# Mutating a nanobody against a PASTA domain-containing protein

The target was a PASTA domain-containing protein from Streptomycetaceae.

Target sequence: MKAPVTTAGGVPYVVGLDLQKARDAVWMSGYHFIKPHDALGRGRTQLMLSNWQVCDQNPGPGKIDKETTVKLGVVRKDEDCPSVPLPTEKPTAPDGVMPYLIGRSVNVVREALRDDVHVDADDLKSGRPIIVENHWKVCTQDPPAGAPLPDDKIRVGAVKFEEQCPAGKAG

Starting nanobody, numbered sequentially: QVQLQESGGGLVQAGGSLRLSCVASGRGASLNPAVWFRQAPGKERKFVAAIMDDVTQYAESVKGRFTISRDNAKNTVHLQMNSLKPEDTAVYYCHSQNFINFRNYWGKGTQVTVSS

The two are predicted to dock like this:
Amino acid sequence: MKAPVTTAGGVPYVVGLDLQKARDAVWMSGYHFIKPHDALGRGRTQLMLSNWQVCDQNPGPGKIDKETTVKLGVVRKDEDCPSVPLPTEKPTAPDGVMPYLIGRSVNVVREALRDDVHVDADDLKSGRPIIVENHWKVCTQDPPAGAPLPDDKIRVGAVKFEEQCPAGKAG
Amino acid sequence: QVQLQESGGGLVQAGGSLRLSCVASGRGASLNPAVWFRQAPGKERKFVAAIMDDVTQYAESVKGRFTISRDNAKNTVHLQMNSLKPEDTAVYYCHSQNFINFRNYWGKGTQVTVSS
């Protein structure tokens, strides 16, 4: 049995650690509310924590109130951290209005809309079936952002995240 | 579904002792980690003590008086509270954040009242 661990320090520096190690370091420092999120804004769940790496933390290192939630932006270990901030929150728009969806993953499009609106997603490159939606980046949307949201369905055209949107199809 | 249930609260004279228990039940239930918080009437909730594996942590106001422990066989966490003071009067809540999915689980609380 070990002596109690002091919590006199602050939020530790955890950028670059895998998520499991970051979680442990934050908790050991006395911060018991931890919230990871997909730093690429793709809405992926972090089921295997050691497969994810920390790209950013909020708050940064330092003596912060111990009841604070420490938020950790993460990507898979085989991905690069974004060099500039990306939107990670769900797209929003006024009721009945199409949100801006370009650049987001197809699963995030579904999350941004009411359950009764059907999302018709098509591969713009070669007609491949879209199965794992968080691998697919929206290049086009119909209706455009700001237009009335239809009662029945919307359409998005997508490519894989490693692919470029077709010329004249992005945003 | 995970549920946490506290017990062991009550009325006690200053200088006395109480032992709180928190039992976790349900699929995937765990009290590793576990945290005790307390909330006095009209005040913000405050950290009391925490345990993860063999590592323990205490608020400065309770060090030397309170001891947190875990019984893995019974999936139970205890808070032994000695040398109780009127300022320890609060509802005591058991909390755990699941270390895999980061969901927060809270008990409903148990009242501790320390009379002078």

All structures and binding effects here were computed, so they are plausible estimates rather than measurements.

## Round 1

The binder received I51Y in CDR2, where I51 grazed target W27, and I100Y in CDR3, where I100 grazed target Q46 and L47. One would expect this variant to bind about as tightly as the reference, initially the starting design. Both tyrosines stayed peripheral, which probably made their bulk harmless. Neither was kept.

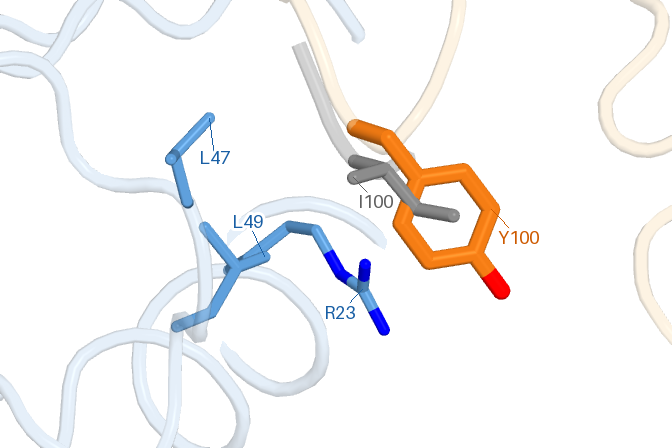
I100Y near target R23, L47 and L49, with the old side chain gray, the new one orange and the target blue. Only one of the repeated predictions is pictured each time, with dashes for its possible hydrogen bonds; the text counts only contacts that most of the models share.

## Round 2

F99Y and F102I changed CDR3. F99 had rested against target R23 and W27, and F102 against target R23, I34, P36 and L49. In this binder, the pair sharply reduced predicted binding. No reliable pose emerged; isoleucine may have covered that largely hydrophobic patch less well than a flat ring.

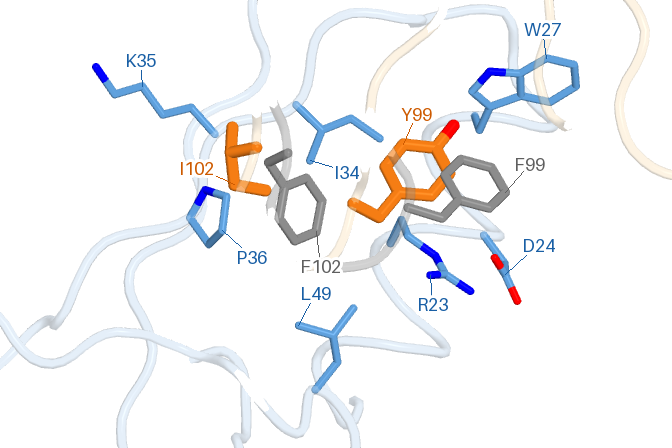
F99Y and F102I overlaid on the reference pose, with target R23, W27, I34, P36 and L49.

## Round 3

Y58V replaced a CDR2 residue lying against target P4, while F99Y again altered the ring beside target R23 and W27. With both in place, the binder was predicted to outperform the reference, and it took over that role.

V58 still met P4. Y99 kept its packing and added hydrogen bonds to target D24 and, through backbone, R23. Binder A50 gained target H32, while binder R45 lost its salt bridge to target E67. The new bonds may have helped, though Y58V could also have contributed. Tolerance of Y99 here pointed to F102I as the problem in round 2.

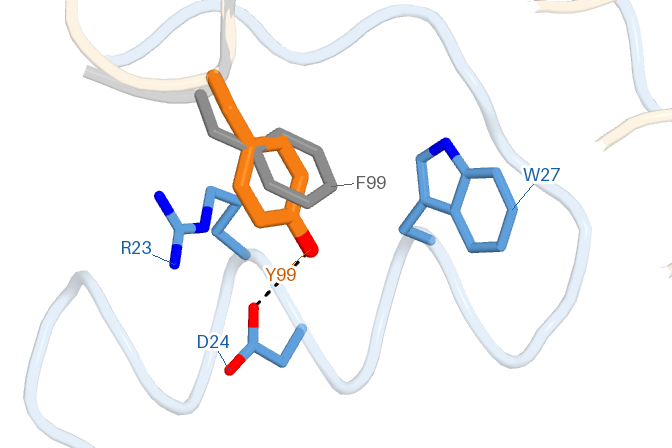
F99Y with target R23, D24 and W27.

## Round 4

Next came D54Q, at a CDR2 residue brushing target K2, and Y99L, at the tyrosine contacting target R23, D24 and W27. Predicted verdict: a gain, and this variant became the reference.

Q54 had no stable partner. L99 lost the D24 bond but kept the packing and the backbone bond to R23, suggesting that a medium-sized hydrophobic side chain sufficed. Binder V55 and Q57 lost contact with target V5 and T7, respectively. The contacts did not explain the improvement.

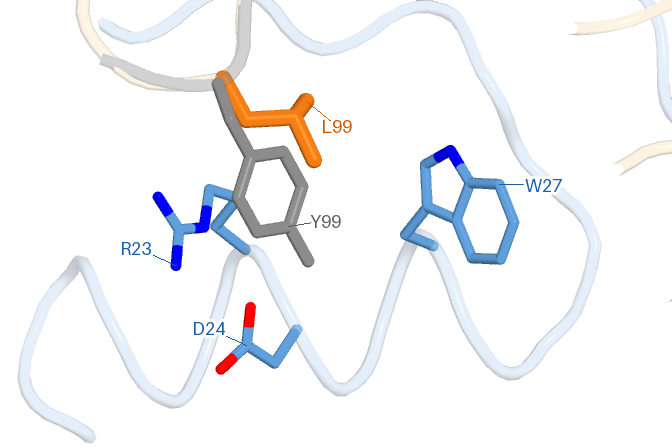
Y99L with target R23, D24 and W27.

## Round 5

T56V changed a CDR2 residue skimming target P4 and V5, and N104R a CDR3 residue skimming target F33. One would expect this variant to bind more weakly than the reference. V56 made a backbone hydrogen bond with V5, and R104 lay against F33 and hydrogen-bonded to target T69. However, binder Q97 lost its packing against target I34, so the arginine may have displaced CDR3.

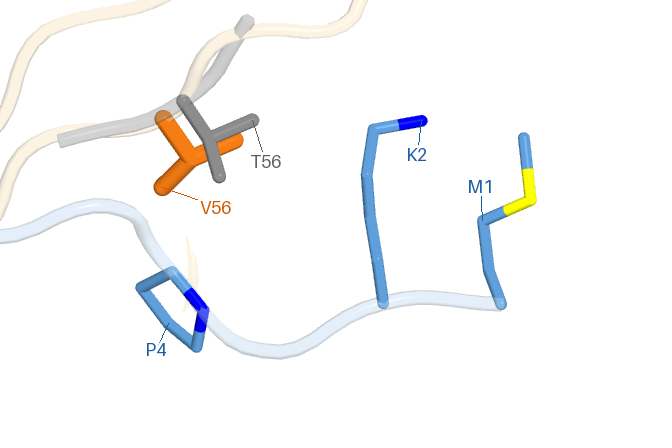
T56V with target M1, K2 and P4.

## Round 6

P33D replaced the CDR1 proline against target W27, and Q54E a glutamine without a stable partner. The pair greatly reduced modelled binding.

D33 formed a salt bridge with target R23 and a hydrogen bond with W27, while E54 brushed target K2. The binder's R45 salt bridge returned, but L99 and F47 lost their backbone bonds to target R23 and E67, and Q97 its packing against target I34. Burying a charge or losing proline's rigidity may have outweighed the gains.

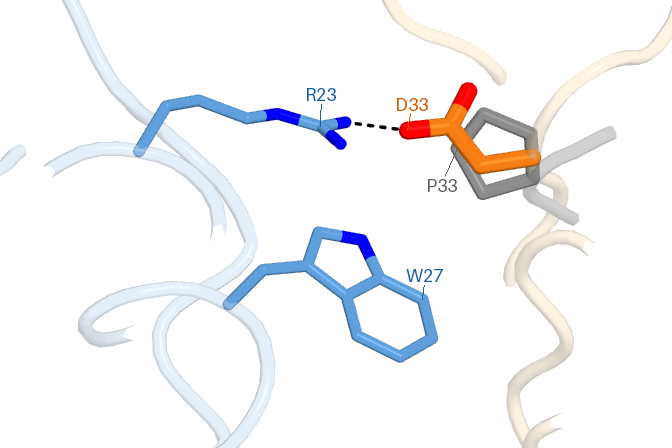
P33D with target R23 and W27.

## Round 7

H95M and F102L altered CDR3, where H95 lay against target F33 and F102 covered target R23, I34, P36 and L49. With these in place, the binder was predicted to fall far below the reference. It could not be placed reliably, perhaps because both interface rings were gone.

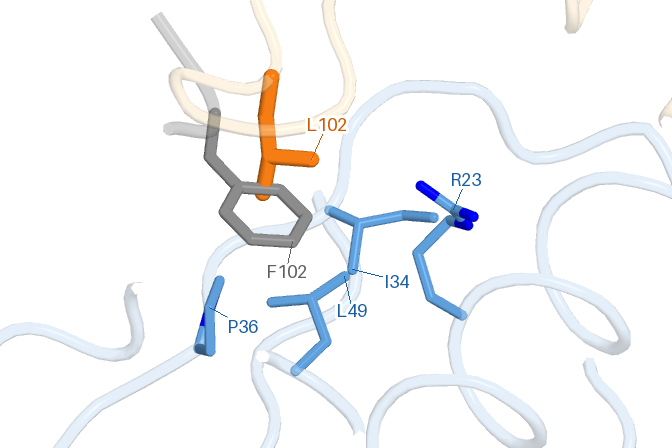
F102L with target R23, I34, P36 and L49.

## Round 8

H95T shortened the side chain facing target F33, again alongside F102L at the patch around target I34. Predicted verdict: a large loss. The pose was again uncertain. The shared F102L was a natural suspect, though binder H95 could also have mattered.

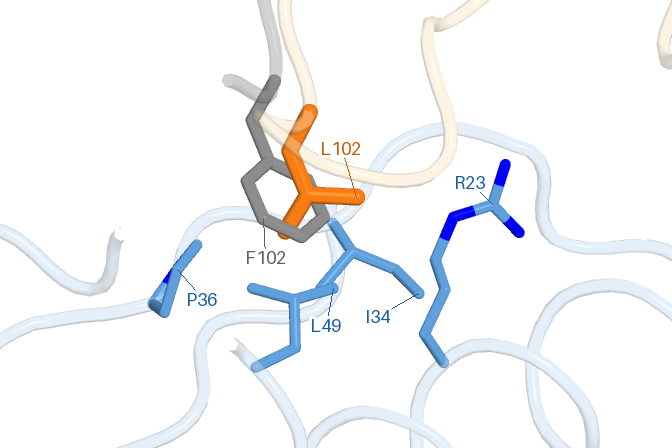
F102L beside target R23, I34, P36 and L49.

## Round 9

V35I enlarged a CDR1 residue against target H32, and N104S shrank one grazing target F33. One would expect much weaker binding than the reference. I35 still met H32, but binder A50 no longer did, and S104 had no lasting contact. Crowding at H32 was plausible, although these small shifts hardly explained so large a drop.

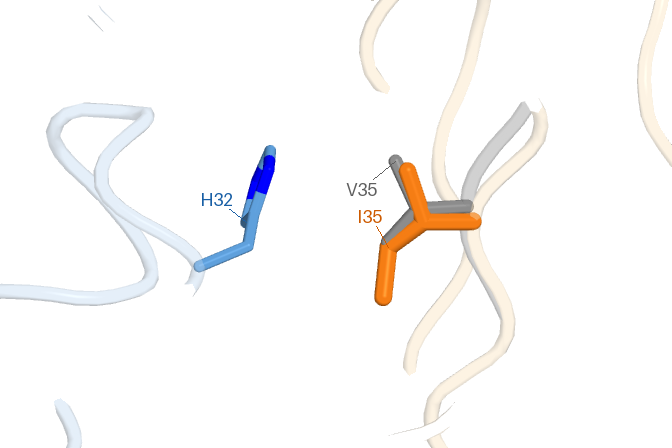
V35I with target H32.

## Round 10

A50V enlarged the CDR2 alanine against target W27 and H32, and Q54K charged a position without a stable partner. In this binder, the two severely reduced predicted binding. No dependable pose was found. The space beside those target rings may have been too tight for valine.

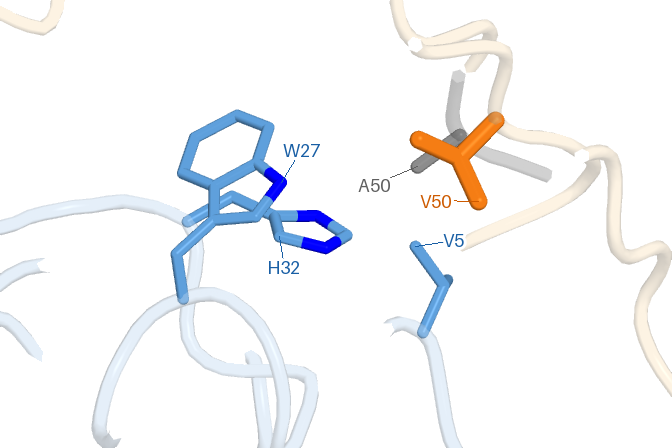
A50V with target V5, W27 and H32.

## Round 11

P33M and L99W changed two residues touching target W27; L99 also contacted target R23. So mutated, the binder was predicted to underperform the reference by a wide margin.

M33 kept W27, but W99 met only R23. Binder F102 lost target R23 and binder Q97 its packing against target I34, although the R45 salt bridge returned. The larger side chains probably competed for room around W27.

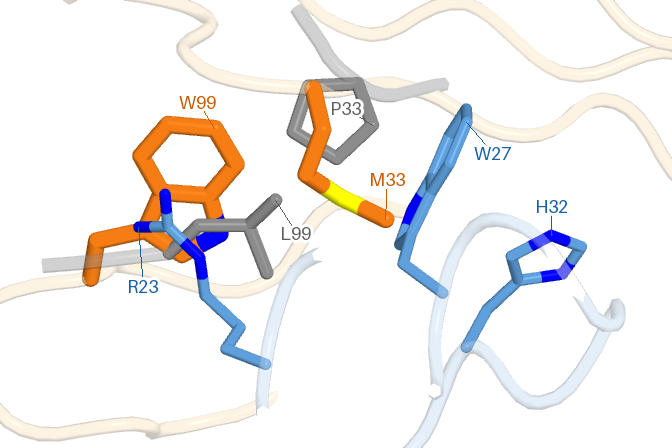
L99W and P33M with target R23, W27 and H32.

## Round 12

Q57G removed a CDR2 side chain that hydrogen-bonded to target H32 and the backbone of target W27 and M28. I100V trimmed a residue grazing target Q46 and L49. Computed verdict: a heavy loss. G57 made no stable contact, binder A50 lost H32, and V100 stayed peripheral. Losing the glutamine's hydrogen bonds was the likeliest cause.

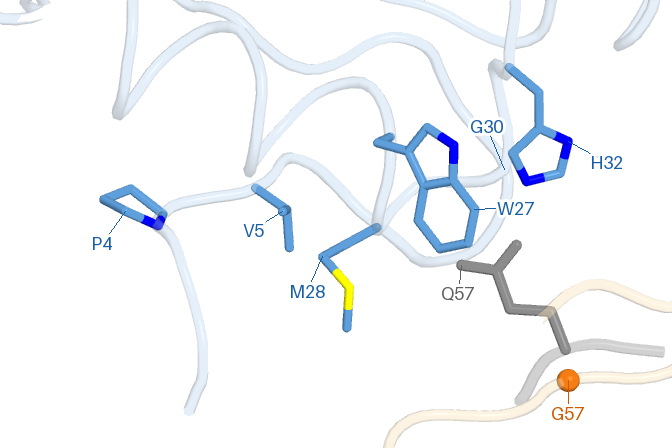
Q57G with target W27, M28 and H32.

## Round 13

M52F changed a CDR2 residue against target W27, and L99W the leucine against target R23 and W27. One would expect weaker binding than the reference. Both new rings reached W27, and W99 also met R23, though without the backbone bond. The binder regained contacts with target V5, T7 and E67, yet extra bulk around W27 again seemed unhelpful.

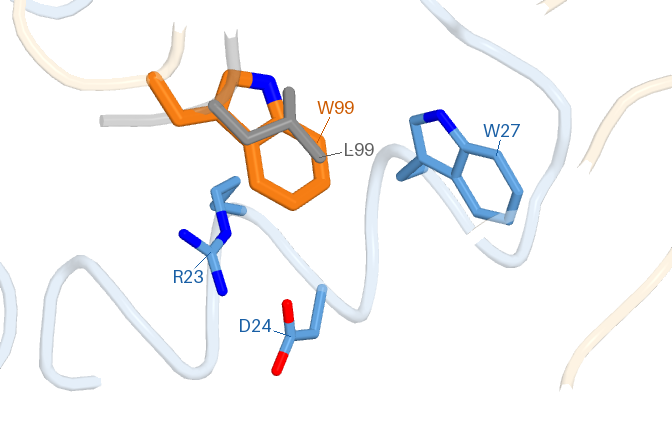
L99W with target R23, D24 and W27.

## Round 14

I100W enlarged the residue brushing target Q46 and L49, while F102L replaced the ring over target R23, I34, P36 and L49. Together they cut predicted binding drastically. No trustworthy pose appeared, this time with binder H95 intact, which strengthened the case against F102L.

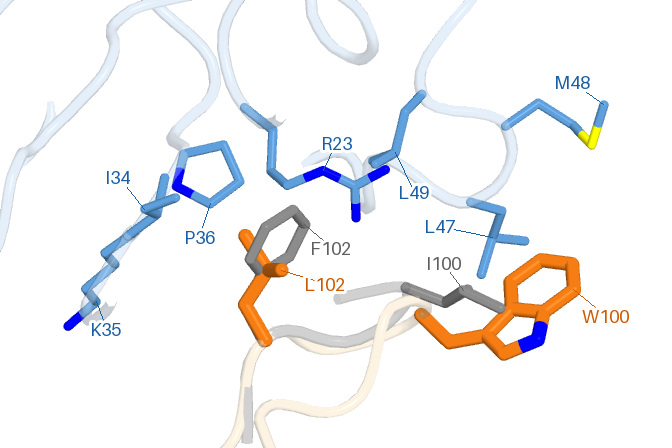
F102L and I100W with target R23, I34, P36, L47 and L49.

## Round 15

V35I, beside target H32, was paired with Q97D in CDR3, where Q97 lay against target I34 and hydrogen-bonded to its backbone. With both in place, the binder was predicted to trail the reference badly. Its pose was unresolved. Aspartate is shorter and lacks glutamine's amide donor, but V35I had also accompanied a large loss before.

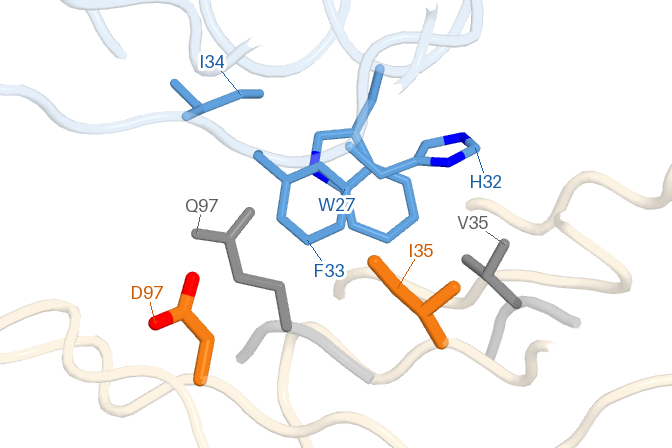
Q97D and V35I with target W27, H32, F33 and I34.

## Round 16

V35S shrank the residue against target H32, and I100F enlarged the one skimming target Q46 and L49. Predicted verdict: neutral, so the reference stayed. S35 lost H32, but binder H95 picked it up, perhaps compensating. F100 remained at the rim. Position 35 appeared to tolerate shrinking better than growth.

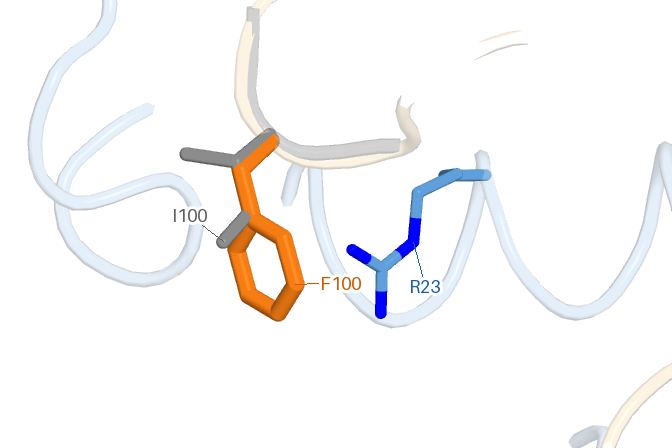
I100F with target R23.

## Round 17

I51T and T56L changed CDR2, where I51 grazed target W27 and T56 grazed target P4 and V5. One would expect binding about as tight as the reference, which was retained. T51 stayed marginal. L56 lay against P4, binder L56 and V58 made backbone bonds with V5, and binder Q57 and K63 reached target T7 and T6. This possibly flexible end of the target seemed to offer little reward.

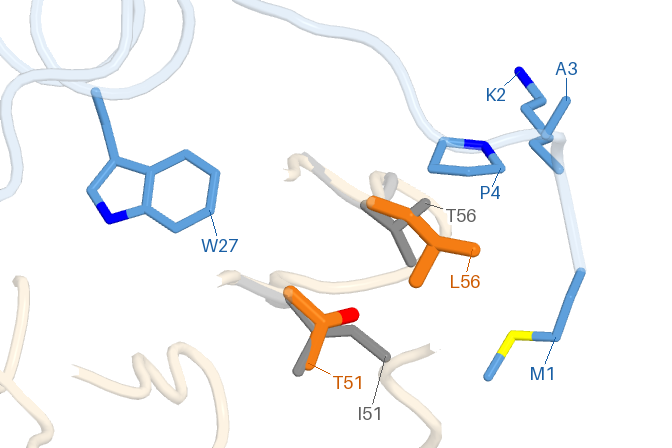
T56L and I51T with target K2, P4 and W27.

## Round 18

Q97T shortened the residue bonded to the backbone of target I34, and F102M replaced the ring over target R23, I34, P36 and L49. In this binder, the pair strongly reduced predicted binding. No convincing pose was obtained. Threonine may have lacked the reach, and methionine the flat surface, of the originals.

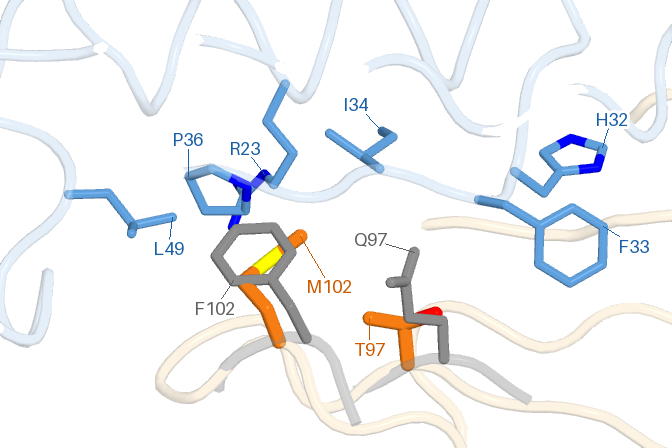
F102M and Q97T with target R23, I34, P36 and L49.

## What this target wants from a binder

The best design came from round 4 and carried D54Q, Y58V and F99L relative to the start. It had a confidently modelled interface and was predicted to bind far better than the starting nanobody.

Final sequence: QVQLQESGGGLVQAGGSLRLSCVASGRGASLNPAVWFRQAPGKERKFVAAIMDQVTQVAESVKGRFTISRDNAKNTVHLQMNSLKPEDTAVYYCHSQNLINFRNYWGKGTQVTVSS

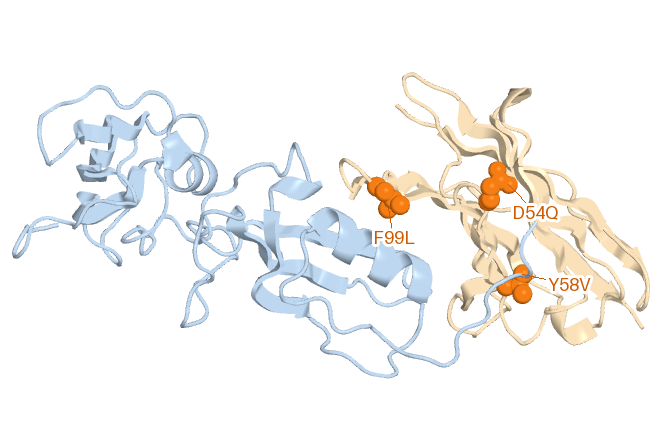
The final complex, with the target pale blue, the binder pale orange and the mutated side chains as orange spheres.

Mutations always came in pairs, so individual preferences remain inferences. The predictions favor phenylalanine at binder position 102, over target R23, I34, P36 and L49: every variant replacing it lost a reliable pose. They also favor Q57 and Q97, whose long, neutral side chains can hydrogen-bond to the target's backbone at W27, M28 and I34.

Around target W27, the predictions favor compact P33 and A50, flexible M52, and leucine or tyrosine at 99. Target H32 suits valine or serine at binder position 35. Target F33 was covered by binder H95 and by framework F37 and W106, while framework F47 met target H32 and E67; these framework residues were never varied.

Binder positions 51, 56 and 100 accepted some substitutions without predicted gain. The predictions argue against tryptophan at 99, isoleucine at 35, and added bulk or charge beside target W27. Extra salt bridges or contacts with the target's N-terminus did not reliably improve predicted binding, so preserving the central fit comes first.